Side-chain preferences of a minibinder for a dockerin domain-containing protein

The target was a dockerin domain-containing protein from bacterium HR16, with the sequence: MVGSRTLNLDSSGNYAFATYPGTYDLAFKASHWLRTVVPNVSVSGSSVTVNVSLTNGDIDGDNEVTLFDFGQLVAAFGSMPGDPNWNADADLDGDTEVTLFDFGVLVRNFGAIGDE

The starting design was a 79-residue minibinder: QSYAARLARARAKVRRRRRLSSEEEEEVEEEIIEYMERRNQLDVELRNKDGSSPESRNGEPARVVVVVQDIKGLPPPPQ

A model of the two together, with the target as the first chain:
Amino acid sequence: MVGSRTLNLDSSGNYAFATYPGTYDLAFKASHWLRTVVPNVSVSGSSVTVNVSLTNGDIDGDNEVTLFDFGQLVAAFGSMPGDPNWNADADLDGDTEVTLFDFGVLVRNFGAIGDE
Amino acid sequence: QSYAARLARARAKVRRRRRLSSEEEEEVEEEIIEYMERRNQLDVELRNKDGSSPESRNGEPARVVVVVQDIKGLPPPPQ
């Protein structure tokens, strides 16, 4: 059985959802982050905590950090919200401006492939 | 740390760079707010490994708390 949810960050800096007890693989995805699958999560009792690490740089959403993502970053370089070339997915550090720092993220993670 | 402070900072960055009409300022502010809200979203797909379990049909839903820890390629958020 497969289900999908969109979660919003809570005031504690966490996400939460509810599901019936069982064993799941949980696939997490967010814009410009690679998909990460946490396998074999056993949901039982009243509450369970899942820790996940995400990898940044998937600007075009193809689940790989490649030269295509670099091309999108270059096209959006120097942009801020309101600029005609603004690309929110290229603002990898979240400071509302596409800069050389974002380029450093792509270089650091170049070649990374998200989970299926 | 503060959502309001981050919004104010983003708005100040745009204002410093461009002279905008009142209408343009409102449009850009809405864009910044939508952007910041989207960055806080996380999609999860639940994949049952062996189909449904007989025991899962009997139980009440359990709460799953997801903690995003080492965000590779970004500094950790300040706490």

The site had two parts. Binder strands around residues 41–48 and 62–68 paired with target strands, while binder helices lay against target residues 78–97, an acidic stretch made mostly of loops. All structures and binding outcomes described here came from a prediction model, and none was measured. Each variant was made from the running best, initially the starting design, and compared with it.

The first variant was p.Val14Tyr + p.Ser56Trp + p.Val67Leu. Val14 had rested on target Met80, Ser56 had grazed target Pro21, and Val67 had paired through its backbone with target Val50 and Val52. Predicted affinity after these mutations was essentially unchanged, and they were not kept. Tyr14 added contact with target Pro81, Trp56 stayed peripheral, and Leu67 kept the pairing while reaching target Thr49 and Asn51. Lost polar contacts from the binder helices may have offset these gains.

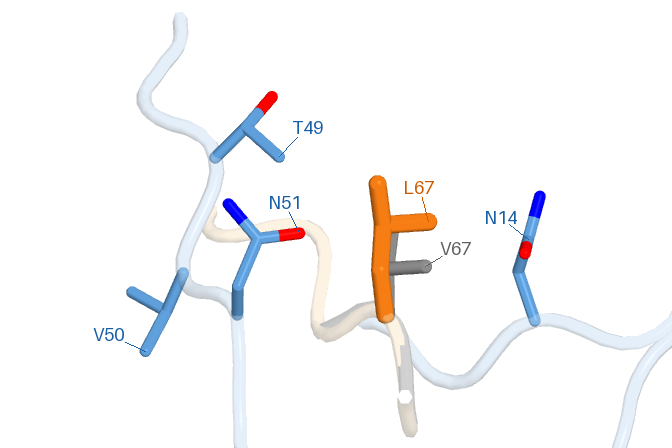
Binder mutation p.Val67Leu is shown near target Thr49, Val50 and Asn51, with the old side chain gray, the new one orange and target residues blue. Only one of the repeated predictions is pictured each time, with dashes for its possible hydrogen bonds; a bond that most other predictions lack is treated as absent in the text.

In p.Arg47Lys, the original arginine had paired with target Asp25 and hydrogen-bonded to the backbone of target Glu116, close to the like charge of target Arg35. With lysine in place, the binder appeared in the model to match the running best, which was retained. Lys47 kept the pairing and touched target Val2, suggesting that the arginine's side-chain contacts were dispensable.

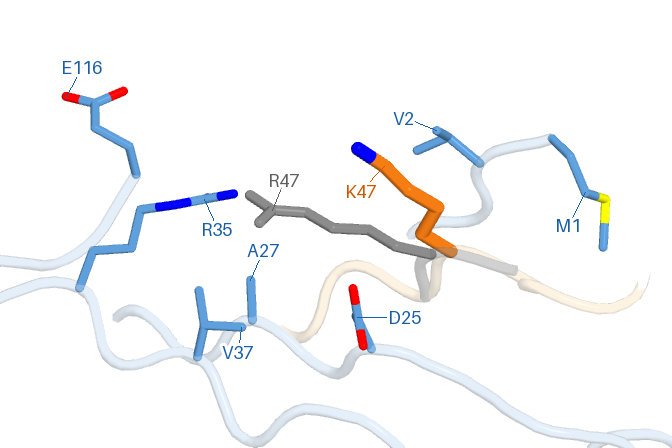
Binder p.Arg47Lys is shown with target Asp25, Arg35 and Glu116.

Next came p.Lys13Val + p.Ile32Tyr + p.Leu42Gly. Lys13 had formed a salt bridge with target Asp95, Ile32 had rested on target Pro81, and Leu42 had packed against target Tyr15 and Phe28. This form was predicted to grip the target less tightly and was discarded. Val13 lost the bridge, Tyr32 moved to target Thr96, and Gly42 kept only its backbone pairing. Lost charge pairing and lost hydrophobic packing were both plausible causes.

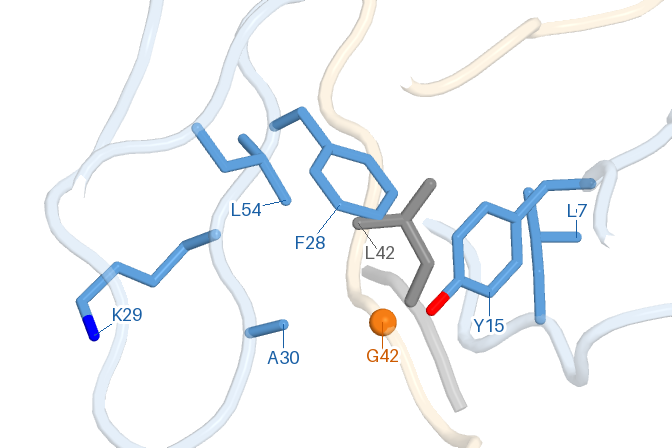
Binder p.Leu42Gly is shown with target Leu7, Tyr15 and Phe28.

In p.Gln41Arg + p.Ile71Met, the original residues had lain against target Thr6 and Trp33, respectively. The computed affinity exceeded that of the running best, and both mutations were carried forward. Arg41 and Met71 kept the same partners, so their contacts did not explain the gain, and neither could be credited alone.

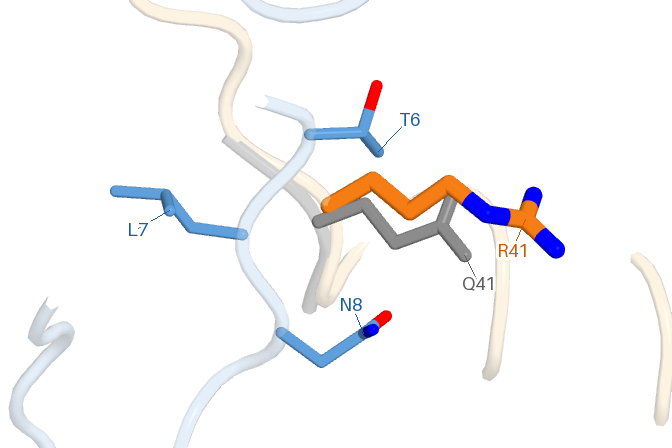
Binder p.Gln41Arg is shown with target Thr6, Leu7 and Asn8.

The mutation p.Asp70Asn altered a loop residue that had hydrogen-bonded to target Ser53. Following it, the binder was expected to bind more tightly and became the running best. Asn70 packed against target Ser53 and Leu54 and hydrogen-bonded to the Leu54 backbone. An amide can donate a hydrogen bond where a carboxylate cannot, which probably suited this stretch of backbone.

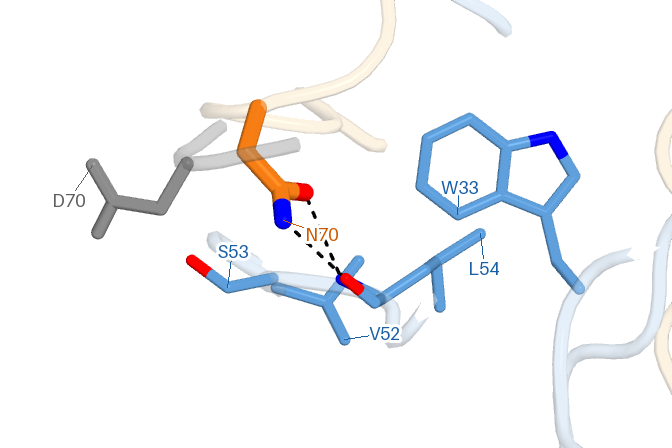
Binder p.Asp70Asn is shown with target Ser53 and Leu54.

The variant p.Asn40Leu + p.Ala62Ser + p.Val66Tyr followed. Asn40, Ala62 and Val66 had paired with target Leu9, Thr19 and Tyr15, respectively, and Val66 had also packed against target Tyr15, Phe17 and Phe28. Predicted affinity was greatly reduced, and the variant was rejected. Leu40 stayed on target Leu9, but Ser62 and Tyr66 lost their pairing. The bulky tyrosine may have displaced the strand, although its effect was not isolated.

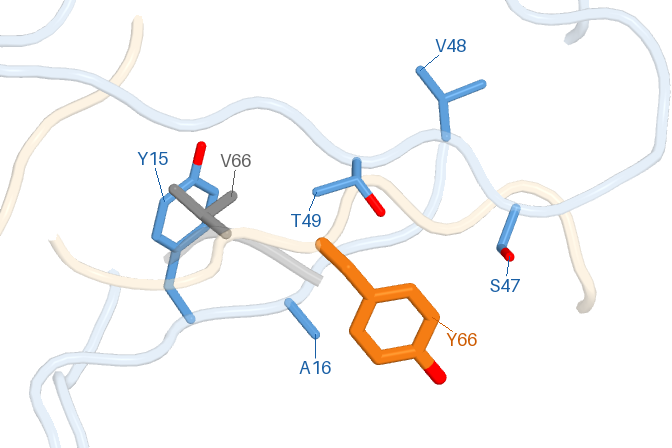
Binder p.Val66Tyr is shown with target Tyr15, Ala16 and Val48, the old binder laid onto the new pose.

In p.Glu60Ala + p.Val67Lys, Glu60 had only brushed target Tyr20 and Pro21, while Val67 had paired with target Val50 and Val52. With both in place, the binder appeared to equal the running best in modelled affinity, and neither was kept. Ala60 remained marginal, and Lys67 preserved the pairing and hydrogen-bonded to target Asn14. Position 67 seemed to contribute mainly through its backbone.

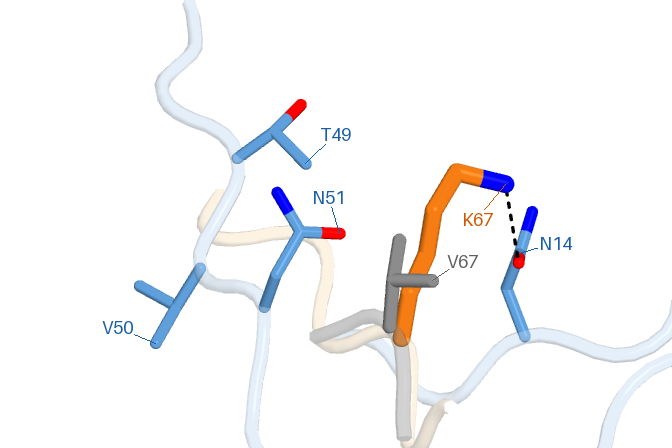
Binder p.Val67Lys is shown with target Asn14, Thr49 and Val50.

The mutation p.Arg63Leu replaced a residue that had touched target Ser47 and paired with target Val48. The leucine form was predicted to grip about as tightly and was not adopted at this point. Only the backbone pairing remained, implying that the side-chain contact had added little.

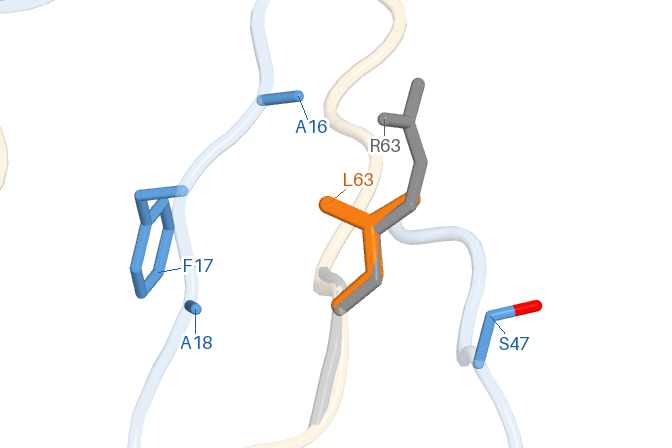
Binder p.Arg63Leu is shown with target Ala16, Phe17 and Ser47.

That mutation recurred in p.Tyr35Lys + p.Arg63Leu + p.Val68Ala. Tyr35 had packed against target Trp86, Ala88, Asp91 and Thr96, and Val68 against target Tyr15, Val52 and Leu54. The computed affinity surpassed that of the running best, and all three mutations were carried forward. Lys35 kept much of the packing and formed a salt bridge with target Asp91, whereas Ala68 made little contact. A positive charge in this acidic region was an attractive explanation, but it could not be separated from the accompanying mutations.

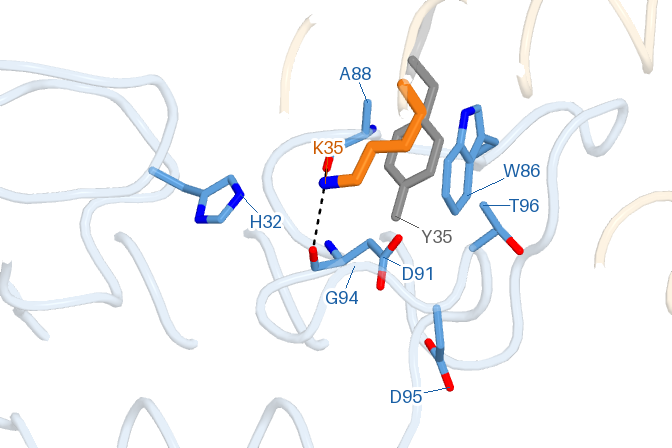
Binder p.Tyr35Lys is shown with target Trp86, Ala88 and Asp91.

In p.Leu46Trp, the leucine had packed among target Gly3, Arg5, Phe17, Thr19, Tyr24 and Leu26. Following the mutation, the binder was expected to bind about as tightly as the running best, which stood. Trp46 kept those partners, reached target Ser4 and hydrogen-bonded to target Thr19. The pocket apparently accepted a larger hydrophobic group, though neighbouring binder residues lost some packing.

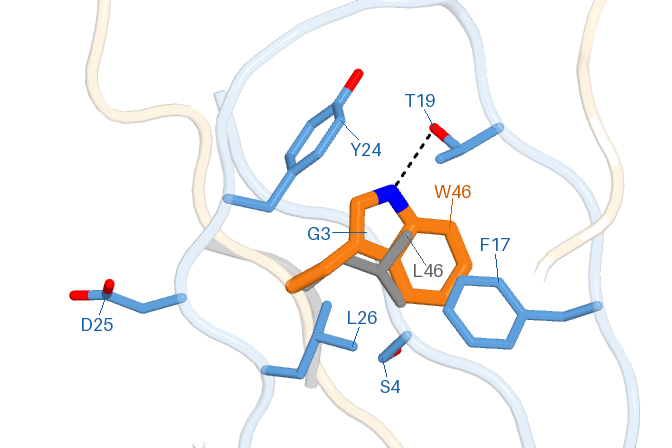
Binder p.Leu46Trp is shown with target Phe17, Thr19, Tyr24 and Leu26.

In p.Lys13Arg + p.Asn58Gly, Lys13 had formed salt bridges with target Asp95 and Glu97, while Asn58 had lacked a stable partner. Predicted affinity was little changed, and the pair was not kept. Arg13 retained the bridge to target Glu97 and hydrogen-bonded to target Thr96, and Gly58 grazed target Pro21. Either long, basic side chain seemed to serve at position 13.

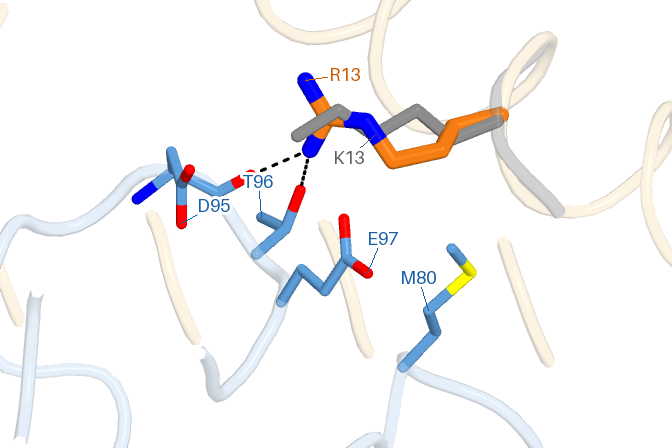
Binder p.Lys13Arg is shown with target Met80, Asp95, Thr96 and Glu97.

The next variant was p.Lys13Pro + p.Asn48Ala + p.Val66Asn. Lys13 had engaged the same acidic residues, Asn48 had touched target Met1 and Tyr24, and Val66 had packed against target Phe17 and Phe28. With these mutations, the binder appeared in the model to fall far short of the running best and was discarded. The pose shifted, Pro13 lost steady contact, and Asn66 left both phenylalanines, although Ala48 kept its partners. A proline within a helix and a polar group at a hydrophobic site could each have been responsible.

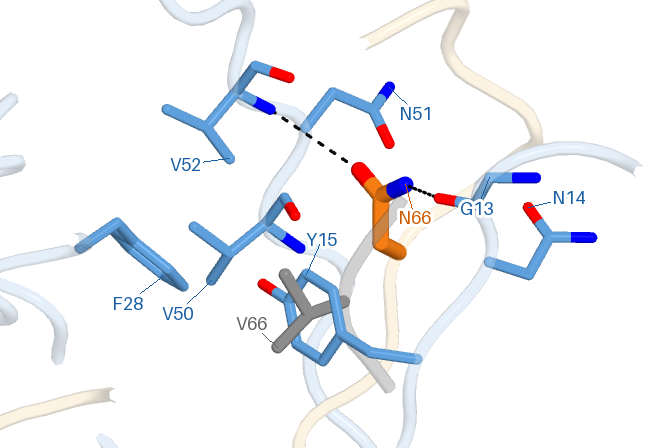
Binder p.Val66Asn is shown with target Tyr15, Phe28 and Val50.

The mutation p.Val66Phe altered only that valine, which had also paired with target Tyr15. This form was predicted to grip less tightly and was rejected. Phe66 lost the pairing and both phenylalanine contacts, lying instead on target Ala16. Together with the tyrosine and asparagine variants, this suggested that the position needed a side chain both compact and nonpolar.

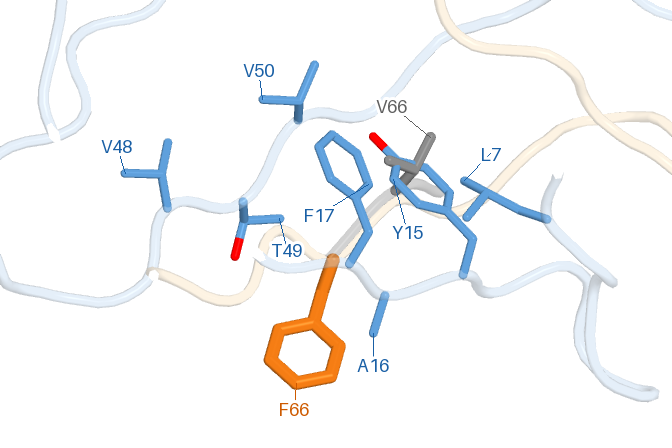
Binder p.Val66Phe is shown with target Tyr15, Ala16 and Phe17.

In p.Leu46Gln + p.Leu74Ala, Leu46 had occupied the pocket containing target Phe17, and Leu74 had only skimmed target Leu9. The computed affinity trailed that of the running best, and neither mutation was kept. Gln46 hydrogen-bonded to target Arg5 and Thr19 but lost Phe17, while Ala74 had no stable partner. Since tryptophan had been tolerated at position 46, polarity was the likelier problem, though the alanine may have contributed.

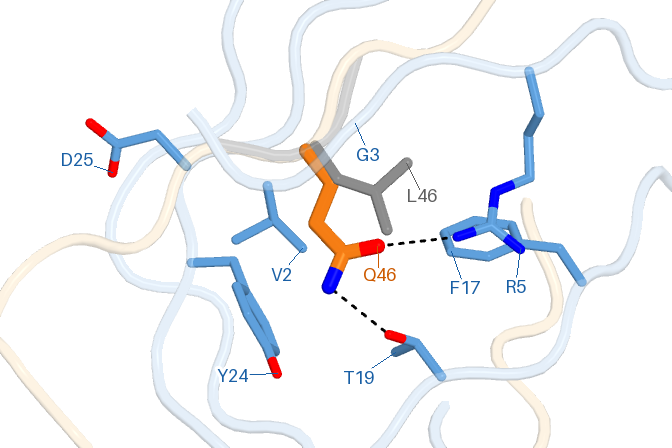
Binder p.Leu46Gln is shown with target Arg5, Phe17 and Thr19.

The mutation p.Val28Ala shortened a side chain that had rested on target Pro81. Following it, the binder was expected to bind about as tightly as the running best, which was retained. Ala28 scarcely reached the target, but binder Val14 and Glu31 now packed on that proline and may have compensated.

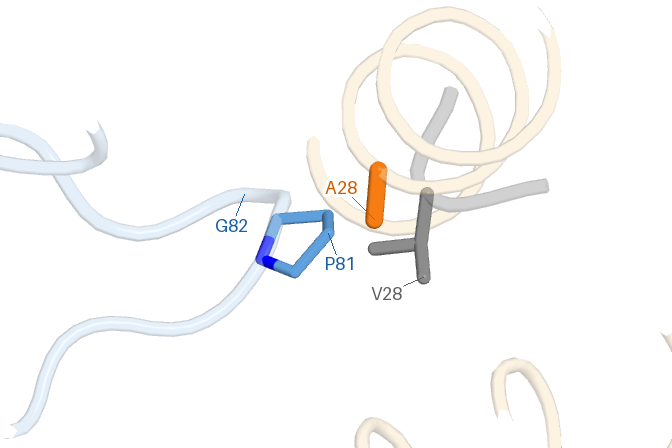
Binder p.Val28Ala is shown with target Pro81 and Gly82.

In p.Asn70Trp, the asparagine had touched target Ser53 and hydrogen-bonded to the backbone of target Leu54. Predicted affinity was reduced, and the mutation was discarded. Trp70 packed against target Trp33 and Leu54 but made no such bond. As with aspartate, the missing backbone hydrogen bond was a likely explanation.

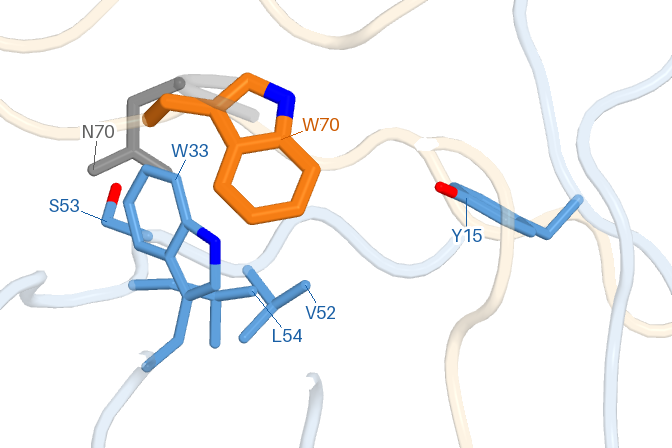
Binder p.Asn70Trp is shown with target Trp33, Ser53 and Leu54.

In p.Arg39Gln + p.Pro61Glu, Arg39 had hydrogen-bonded to the backbone of target Gly94, and Pro61 had packed on target Thr19 and Tyr20. With both in place, the binder was modelled to underperform the running best, and they were not kept. Gln39 still touched target Gly94 but lost the bond, and Glu61 retained only target Tyr20. Removing a positive charge from the acidic region or loosening the proline-containing loop could have accounted for this.

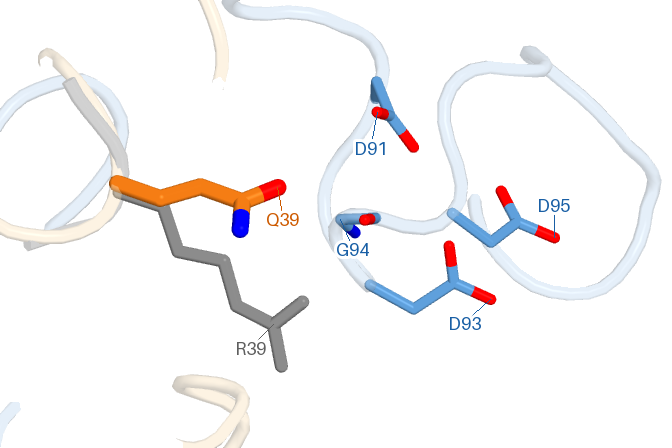
Binder p.Arg39Gln is shown with target Asp91, Asp93 and Gly94.

In p.Ile32Phe + p.Glu45Trp + p.Pro54Trp, the original residues had packed on target Pro81, Val2 and Tyr20, respectively. This form was predicted to grip far less tightly and was rejected. Phe32 moved to target Thr96, as Tyr32 had, Trp45 turned toward target Ser4, Ala27 and Lys29, and Trp54 made only glancing contact. The aromatic rings probably fitted poorly, but no single one could be blamed.

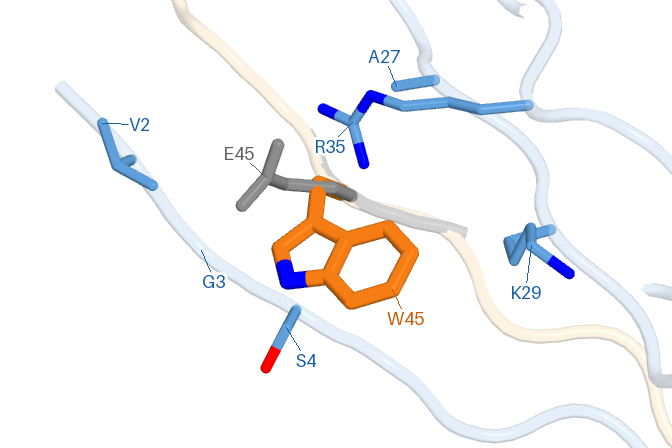
Binder p.Glu45Trp is shown with target Ser4, Ala27 and Lys29.

The best design overall carried p.Tyr35Lys + p.Gln41Arg + p.Arg63Leu + p.Val68Ala + p.Asp70Asn + p.Ile71Met. It was predicted to bind far better than the start, with a confidently modelled interface. Its sequence was: QSYAARLARARAKVRRRRRLSSEEEEEVEEEIIEKMERRNRLDVELRNKDGSSPESRNGEPALVVVVAQNMKGLPPPPQ

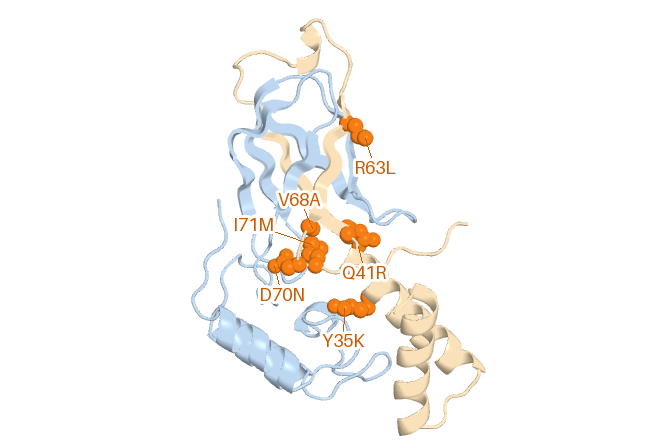
The whole final complex is shown with the target pale blue, the binder pale orange and side chains differing from the start as orange spheres.

Overall, the predictions favored a binder whose two strands kept their backbone pairing with the target and presented hydrophobic side chains at positions 42, 44, 46, 64 and 66, around target Tyr15, Phe17, Leu26 and Phe28. Binder position 66 favored compact valine, and position 46 accepted leucine or tryptophan. Position 70 favored asparagine, which could bond to the backbone of target Leu54. On the helices, the better designs had basic residues at positions 13, 17, 35 and 39, facing the target's acidic region, although these were never tested singly. Binder positions 28, 47, 63 and 67 tolerated the substitutions tried. The clearest things to avoid were an aromatic ring at 66 and tryptophan or aspartate at 70. Combined variants also argued, less directly, against polar residues at 46 and 66, glycine at 42, aromatic rings at 32, and loss of the positive charge at 13 or 39.